# Editing a nanobody against a DUF4783 domain

The target is a DUF4783 domain-containing protein from the Bacteroidota/Chlorobiota group: MKTSLNIFLLVVLFFGAMSQSYAQDKFEDEPQVIFNKIESGIKEFDVNRFSDYFQSETFVSFINGVSGSFSSNQLFFIVQDFINSYKPISFRITKISSGPQYSFATGFYNYSYEGIKGVAKFYISLKTENGSWRISQISIN

The starting binder is a 113-residue nanobody: QVQLQESGGGLVQAGGSLRLSCAASGNISSLDPMGWYRQAPGKEREFVAAIFVGDRTFYADSVKGRFTISRDNAKNTVYLQMNSLKPEDTAVYYCASFDEDYWGQGTQVTVSS

Computed backbone of the complex, before any changes:
Amino acid sequence: MKTSLNIFLLVVLFFGAMSQSYAQDKFEDEPQVIFNKIESGIKEFDVNRFSDYFQSETFVSFINGVSGSFSSNQLFFIVQDFINSYKPISFRITKISSGPQYSFATGFYNYSYEGIKGVAKFYISLKTENGSWRISQISIN
Amino acid sequence: QVQLQESGGGLVQAGGSLRLSCAASGNISSLDPMGWYRQAPGKEREFVAAIFVGDRTFYADSVKGRFTISRDNAKNTVYLQMNSLKPEDTAVYYCASFDEDYWGQGTQVTVSS
């Protein structure tokens, strides 16, 4: 009976560890992983690649005049509409700065808007709460 | 090119206050994030505070609630109001563009007990 109980306890701990690992992969993505998903998502016109990292309110400031804090659902469409109209030719992170509570990326967004090319500088901040990194703000100006 | 010049450092008693200024000249936009950093003797330079577009601010835990970063875009100047100063705040304070491309020369802050 003790042998069977110990085996059961080990199986439960192992299965719980597997579940924690899957959840940890998503919620404990390091800043570089999140920045890579943003970069690829922008380039591929796919906000789904990084929209799970929006907070309940994330601040944005874009050259199309959108500025303020929005819900994650609103931000999905705001960002998707922006990249559909200011179409990325290239989106390149040039510098990352990390700290214990905040991580930041900056770079250049080369775009085509109604056939006219332009360049904007972007700043992205991430904030951690209990080890989970999320997007705090995005500016493209 | 951007030139950054800090001022307002000095000697102050513990519990006191100082206000640092960072005057920027050259081709810098009011949309560019700016930051304050500090370096104590024998230690690495550390982040203190930053101000982003829309006057959004970020602080190191060690200074949150005591320090306030602000910006006057008309004067191209960034400020760091430092209250409730502690001896541990003794350092050279640097103003920088947040992308770290441009740095000031630093201003000494010394907090005595």
């Amino acid at each position: 009976m003790k042998t069977s109980l110990n085996i059961f306890l080990l199986v439960v701990l192992f299965f719980g560890a597997m579940s924690q690992s899957y959840a940890q992969d998503k919620f404990e993505d390091e800043p570089q992983v999140i920045f890579n998903k943003i970069e690829s998502g922008i380039k591929e016109f796919d906000v789904n690649r990084f929209s799970d990292y929006f907070q309940s309110e994330t601040f944005v400031s874009f050259i199309n005049g959108v500025s303020g804090s929005f819900s994650s659902n609103q931000l999905f469409f705001i960002v998707q509409d922006f990249i559909n109209s200011y179409k990325p030719i290239s989106f390149r992170i040039t510098k990352i700065s990390s700290g214990p509570q905040y991580s930041f990326a900056t770079g250049f967004y080369n775009y085509s808007y109604e056939g006219i090319k332009g360049v904007a500088k972007f700043y992205i901040s991430l904030k951690t709460e209990n080890g989970s990194w999320r997007i705090s703000q995005i500016s493209i100006n | 090119q951007v030139q950054l010049q800090e001022s307002g450092g000095g000697l102050v008693q513990a519990g006191g206050s100082l206000r640092l200024s960072c005057a920027a000249s050259g081709n810098i936009s009011s949309l560019d994030p700016m930051g304050w950093y500090r370096q104590a003797p024998g230690k690495e330079r550390e982040f203190v505070a930053a101000i982003f577009v829309g006057d959004r601010t970020f602080y190191a835990d060690s200074v949150k609630g005591r320090f306030t970063i602000s910006r006057d875009n008309a004067k191209n100047t960034v400020y760091l109001q430092m209250n409730s100063l502690k001896p541990e705040d003794t350092a050279v304070y640097y103003c920088a563009s947040f992308d770290e491309d441009y740095w000031g020369q630093g201003t000494q802050v010394t907090v005595s007990s």

The site lies mostly on the target's strands, where aromatic F59, Y102, F104 and Y123 sit among small polar residues and lysines. At the start, the binder's CDR1 touches target Y123 and N141, while CDR2 spreads across the aromatics. CDR3 rests on target F104 and forms salt bridges with K95 and K121. Residues are numbered sequentially along each chain, with no antibody numbering scheme.

All structures and binding outcomes here are computed predictions, and none has been measured. Each design is made from, and compared with, the best design so far.

## CDR2 and CDR1 near target S61 and Y123

Q: Is the V53L design predicted to be a stronger binder?

A: No, it is predicted to be weaker. Binder V53, in CDR2, packs against target S61. Leucine is also hydrophobic but reaches farther, and the variant has no reliable pose. The extra length may fit poorly in this setting, though there are no new contacts to confirm it. The starting design stays.

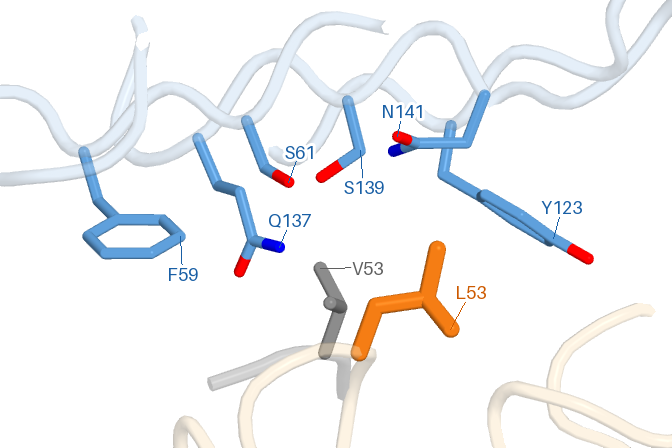
V53L with target S61, Y123 and N141 among the residues drawn, showing the old side chain in gray, the new one in orange and the target in blue. Only one of the repeated predictions is pictured each time, with dashes for its possible hydrogen bonds; the description keeps to bonds found in a majority of the models.

Q: How does predicted affinity change with G54R?

A: It falls. Binder G54, also in CDR2, only grazes target F59. With arginine there, the complex cannot be placed with confidence. Glycine permits backbone angles that other residues resist, so the loop may need that freedom, or it may lack room for a long charged side chain. The edit is dropped.

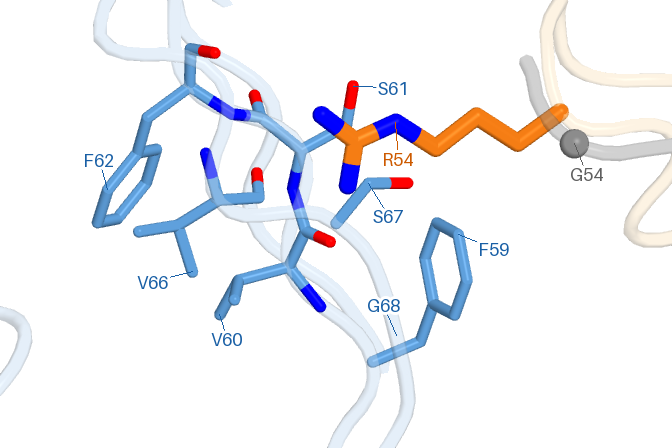
G54R laid onto the earlier pose, with target F59, S61 and V66.

Q: Is the P33I design predicted to bind worse than the best design so far?

A: Yes, worse. Binder P33, in CDR1, lies against the ring of target Y123. Isoleucine puts a bulkier, branched side chain there, and no dependable pose emerges. Crowding against the tyrosine is a plausible cause. The starting design remains the best so far.

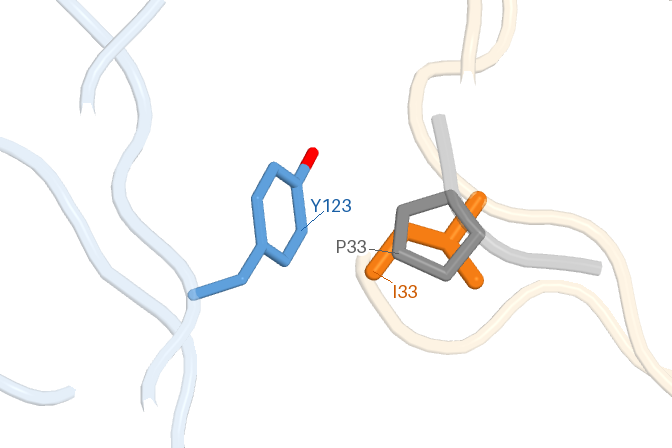
P33I beside target Y123.

Q: Does P33A give a stronger binder in the prediction?

A: Yes, much stronger. Binder A33 packs on target Y123 as proline does, but its surroundings change. Binder D32 and V53 now also reach Y123, and framework residue F47 meets target F104. In exchange, binder L31 leaves target N141, F52 leaves Q137, and V53 leaves S61.

Since isoleucine is predicted to hurt here, merely removing proline is not enough. The likelier lesson is that a small side chain lets the neighboring residues settle around the tyrosine. P33A is carried forward.

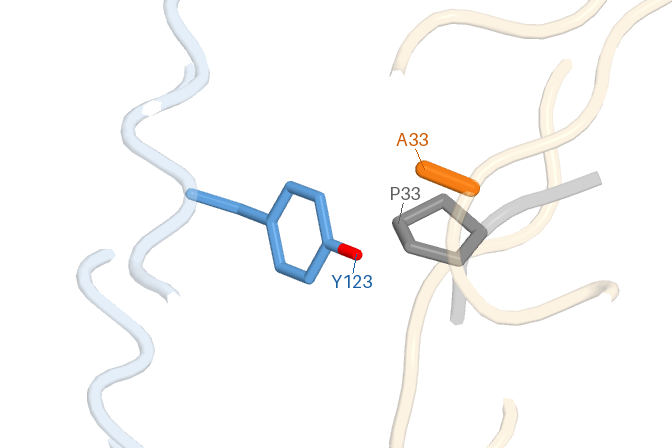
P33A beside target Y123.

## The loops across the strand face

Q: What happens to predicted affinity with S30D, V53W and R56K together?

A: It falls steeply. The pose shifts, and in CDR1 the faint touch of binder S30 on target K121 becomes an equally faint one of D30 on K95. In CDR2, W53 lies on target T106 and K121 instead of Y123, while K56 moves to Y123 from arginine's place on F59 and Q137.

Binder A60 and D61 pick up target Y102, but D32 and A33 both lose Y123. The large tryptophan may be displacing CDR1, although no single edit can be blamed. None is kept.

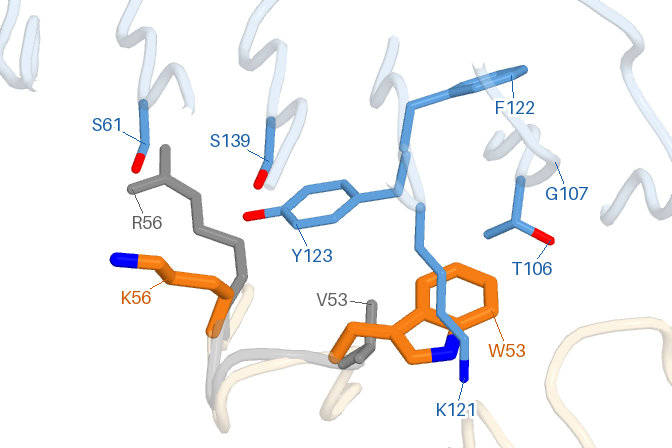
V53W and R56K, with the old binder laid onto the new pose, near target T106, K121 and Y123.

Q: Is the design with D32G, D99Q and E100M expected to bind worse than the best design so far?

A: Yes, far worse. Before the edits, binder D32 packs on target Y123. In CDR3, D99 forms a salt bridge with target K121 and hydrogen-bonds to Y123, and E100 has a backbone hydrogen bond with K95. The variant yields no trustworthy pose. Removing three negative charges near target lysines plausibly costs electrostatic attraction, but the share of each edit is unknown. All three are dropped.

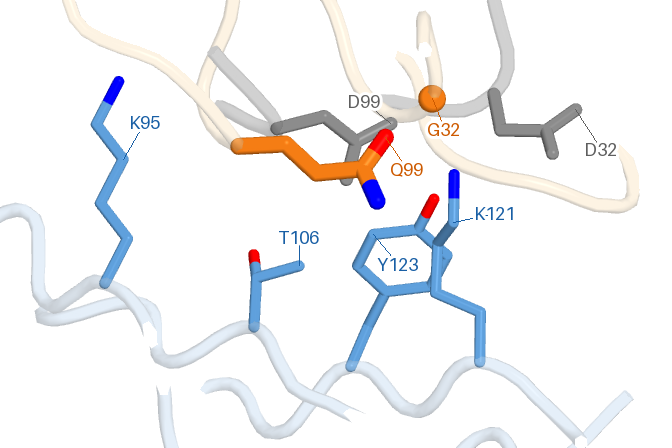
D99Q and D32G laid onto the earlier pose, with target K95, T106, K121 and Y123.

Q: Do D32H, R56K and D101G make a stronger predicted binder?

A: No, a weaker one. Binder H32 keeps the packing on target Y123 and adds a hydrogen bond to it. K56 still touches target F59 but lets go of Q137, which binder F52 now contacts.

The clearest loss is at target K95. Its salt bridge with binder D101 disappears, since glycine has no side chain, and its backbone hydrogen bonds with binder S97 and E100 go too. A looser CDR3 may outweigh the new hydrogen bond, though the edits are not separated. The P33A design stands.

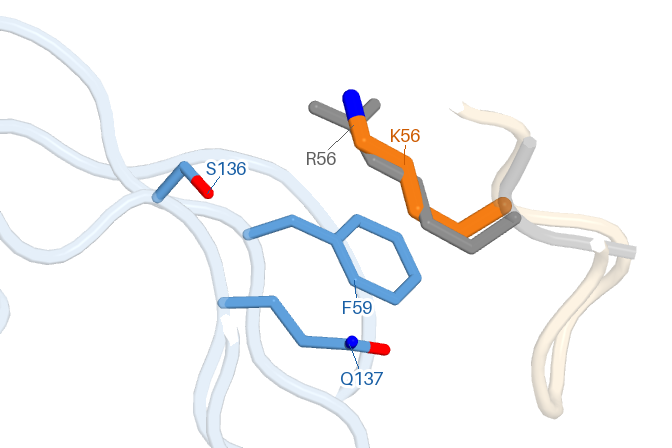
R56K near target F59, S136 and Q137.

Q: Describe the change in predicted affinity from S30Y, F52Y and F58I.

A: Predicted affinity drops sharply. Binder S30 only brushes target K121, but the two CDR2 phenylalanines are well engaged: F52 on target F104 and Y123, and F58 on Y102, F104, S125 and Q137. After the edits, no pose is convincing. A hydroxyl at 52 could be hard to bury, and isoleucine at 58 lacks a flat ring, so either could disturb the aromatic cluster. The added bulk at 30 may matter too. The set is discarded.

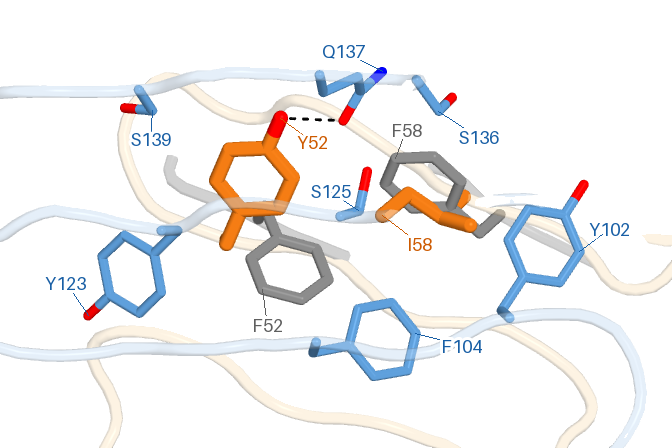
F58I and F52Y near target Y102, F104, Y123 and Q137.

## The aromatic patch around target Y102 and F104

Q: Is F58L predicted to bind worse than the best design so far?

A: Yes, worse. Where binder F58 spans target Y102, F104, S125 and Q137, leucine reaches only Y102. Binder R56 also loses target Q137, and a new salt bridge from framework D61 to target K127 does not appear to compensate. This single edit suggests that hydrophobicity alone is insufficient and that the breadth of the ring matters. F58 stays.

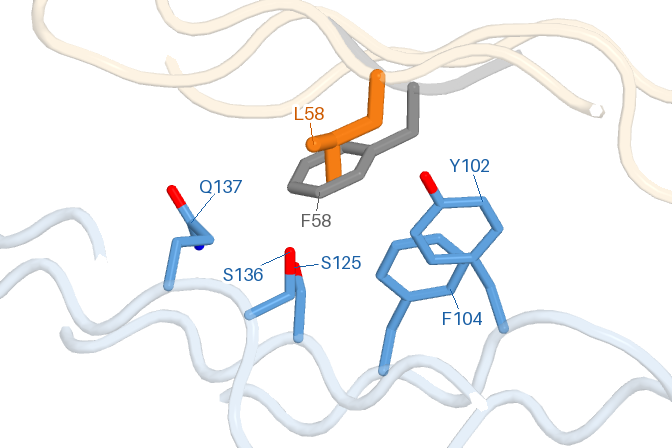
F58L with target Y102, F104, S125 and Q137.

Q: Is the design with A33Y, F58Y and D99V modelled as a stronger binder?

A: No, as a far weaker one. The edits replace binder A33 against target Y123, F58 on the aromatic patch, and D99 at K121 and Y123. No credible pose results. Tyrosine at 33 may crowd the spot that suits alanine, and valine at 99 cannot form a salt bridge. With those alongside it, F58Y cannot be judged on its own. Nothing is carried forward.

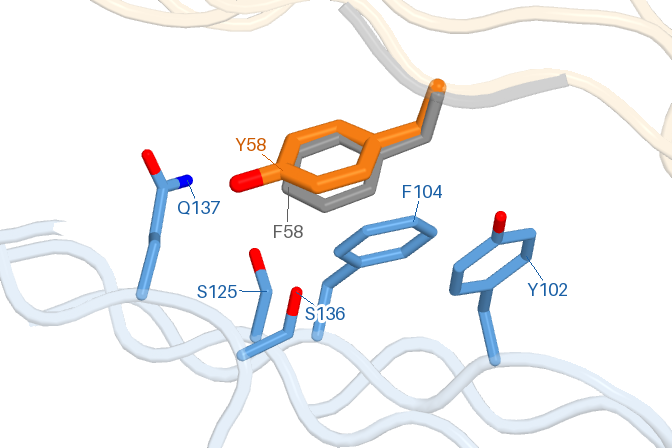
F58Y laid onto the earlier pose, with target Y102, F104, S125 and Q137.

Q: What does F98L do to predicted affinity?

A: It lowers it. Binder F98, in CDR3, packs on target S97 and F104 and has a backbone hydrogen bond with T106. Leucine retains F104 and that bond but no longer reaches target S97, and binder D99 loses its hydrogen bond to Y123. Some packing is gained, including binder A50 on target F104 and D99 on T106. In this setting the smaller side chain seems to give up more than it gains, so the P33A design remains.

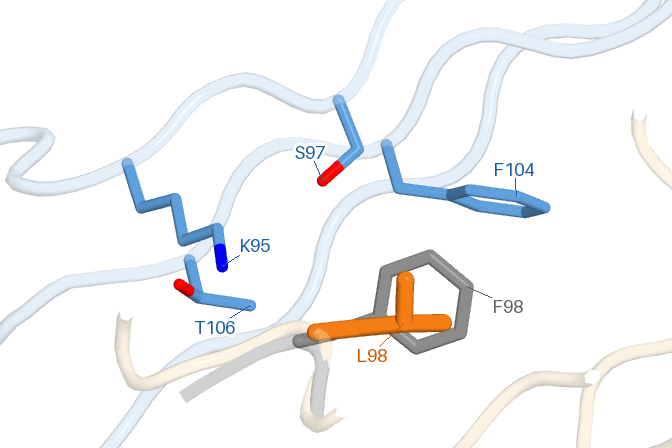
F98L with target K95, S97, F104 and T106.

Q: Is the design with V53L, R56V and F98L predicted to bind worse than the best design so far?

A: No, it is predicted to bind better. Binder L53 extends from target Y123 to K121 and N141, and makes a backbone hydrogen bond with N141. V56 packs on target S139, in place of arginine's contacts with F59 and Q137. L98 holds target F104 and T106.

Nearby, binder T57 gains a backbone hydrogen bond with target Q137, and F58 adds S136. Binder D32 moves from target Y123 to K121, and D61 gives up its hydrogen bonds to Q101.

V53L alone is predicted to weaken the starting design, and F98L alone the P33A design, so context matters. A shorter residue at 56 may let CDR2 lie closer to the strand, but R56V is never tested alone and the gain belongs to the combination. All three edits are carried forward.

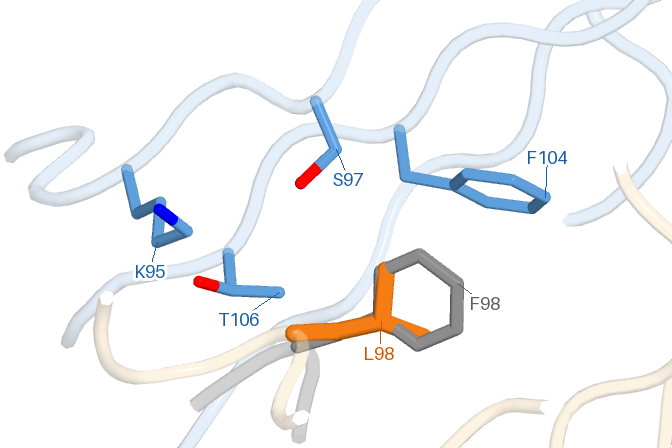
F98L, within the three-edit design, with target K95, S97, F104 and T106.

Q: Is the F58K design a stronger binder by prediction?

A: No, it is predicted to be much weaker. Binder K58 still packs on target Y102 and Q137 and forms hydrogen bonds with S136, but it loses F104 and S125. Farther off, binder D32 and L53 leave target K121, and L53 loses its backbone bond with N141. Gains such as binder V56 on target F59 do not make up for this. As with leucine, the result suggests that this patch needs a broad ring, and a charged chain is a poor substitute. F58 is retained.

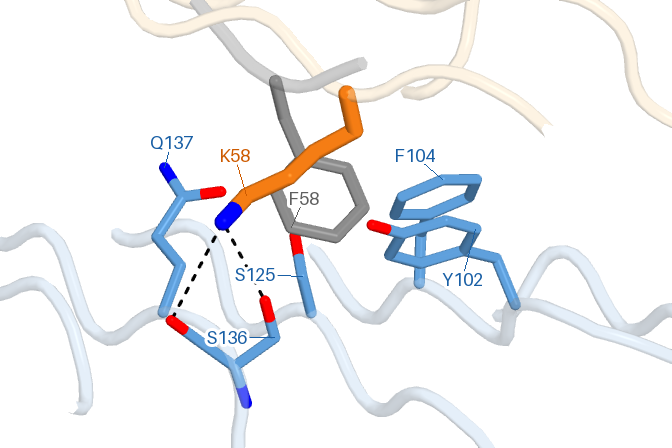
F58K with target Y102, F104, S125, S136 and Q137.

## CDR3 beside target T106 and K121

Q: How does predicted affinity respond to D99S?

A: It falls a long way. Binder D99 hydrogen-bonds to target T106 and forms a salt bridge with K121. Serine, shorter and uncharged, makes neither interaction and only skims F104 and T106. Binder D32 also loses its packing on target K121, and V56 slips off S139. This edit isolates position 99 and suggests that the carboxylate anchors the loop, which fits the earlier designs containing D99Q and D99V. D99 stays.

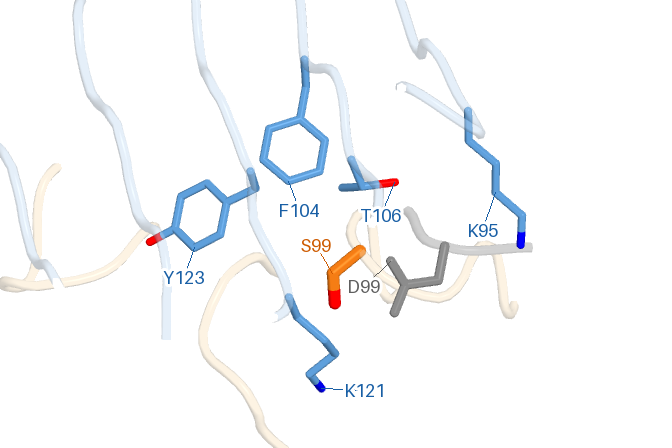
D99S with target F104, T106, K121 and Y123.

Q: Is L98P expected to bind worse than the best design so far?

A: Yes, far worse. Binder L98 packs on target F104 and has a backbone hydrogen bond with T106, whereas P98 loses both and hardly touches target S97. Proline has no backbone NH and restricts the chain's shape, so it probably distorts CDR3. Consistent with that, binder D99 loses its salt bridge with target K121, and L53 comes away from N141. New contacts from binder D32 to target Y123 and from D99 to K95 do not offset these losses. L98 stays.

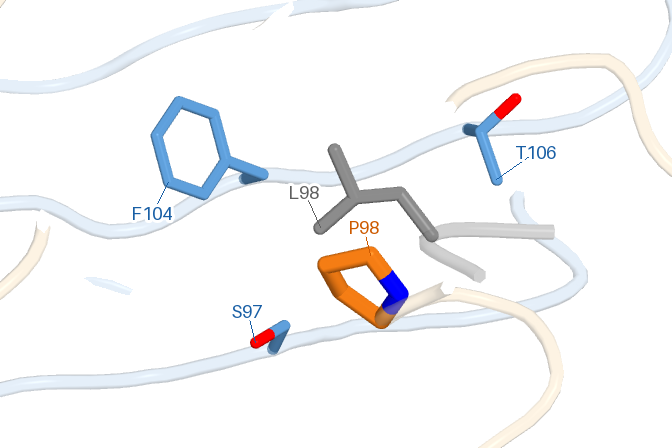
L98P with target S97, F104 and T106.

## What the target wants

The best design overall carries P33A, V53L, R56V and F98L. It has a confidently modelled interface and is predicted to bind far better than the start.

Its sequence is: QVQLQESGGGLVQAGGSLRLSCAASGNISSLDAMGWYRQAPGKEREFVAAIFLGDVTFYADSVKGRFTISRDNAKNTVYLQMNSLKPEDTAVYYCASLDEDYWGQGTQVTVSS

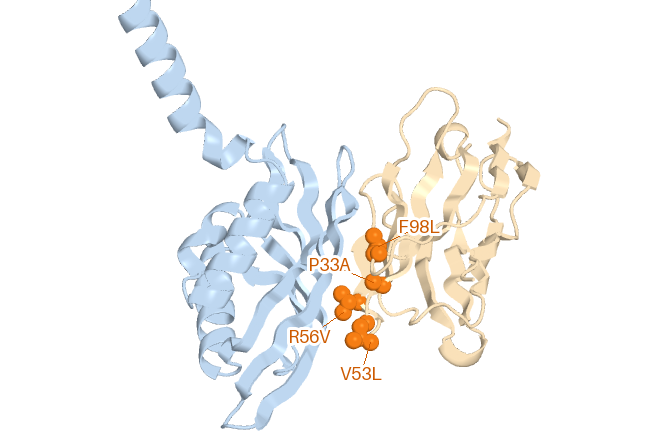
The whole final complex, with the target in pale blue, the binder in pale orange and the side chains that differ from the start as orange spheres.

The predictions favor an aromatic core, with binder F47, F52 and F58 covering target Y102, F104 and Y123. The evidence is clearest at binder position 58, where phenylalanine outperforms both leucine and lysine. Position 33 does best with a small alanine against target Y123.

They also favor acidic side chains facing the target's lysines. Binder D99, paired with target K121, has the most direct support. D32 joins it there, while binder D101 pairs with target K95 and D61 with K127.

Binder L53, V56 and L98 are favored as a set, with hydrophobic side chains on the strands and backbone hydrogen bonds from L53, T57 and L98 to target N141, Q137 and T106. The predictions argue against bulk at binder position 33, arginine at 54, loss of the ring at 58, proline at 98 and loss of the charge at 99.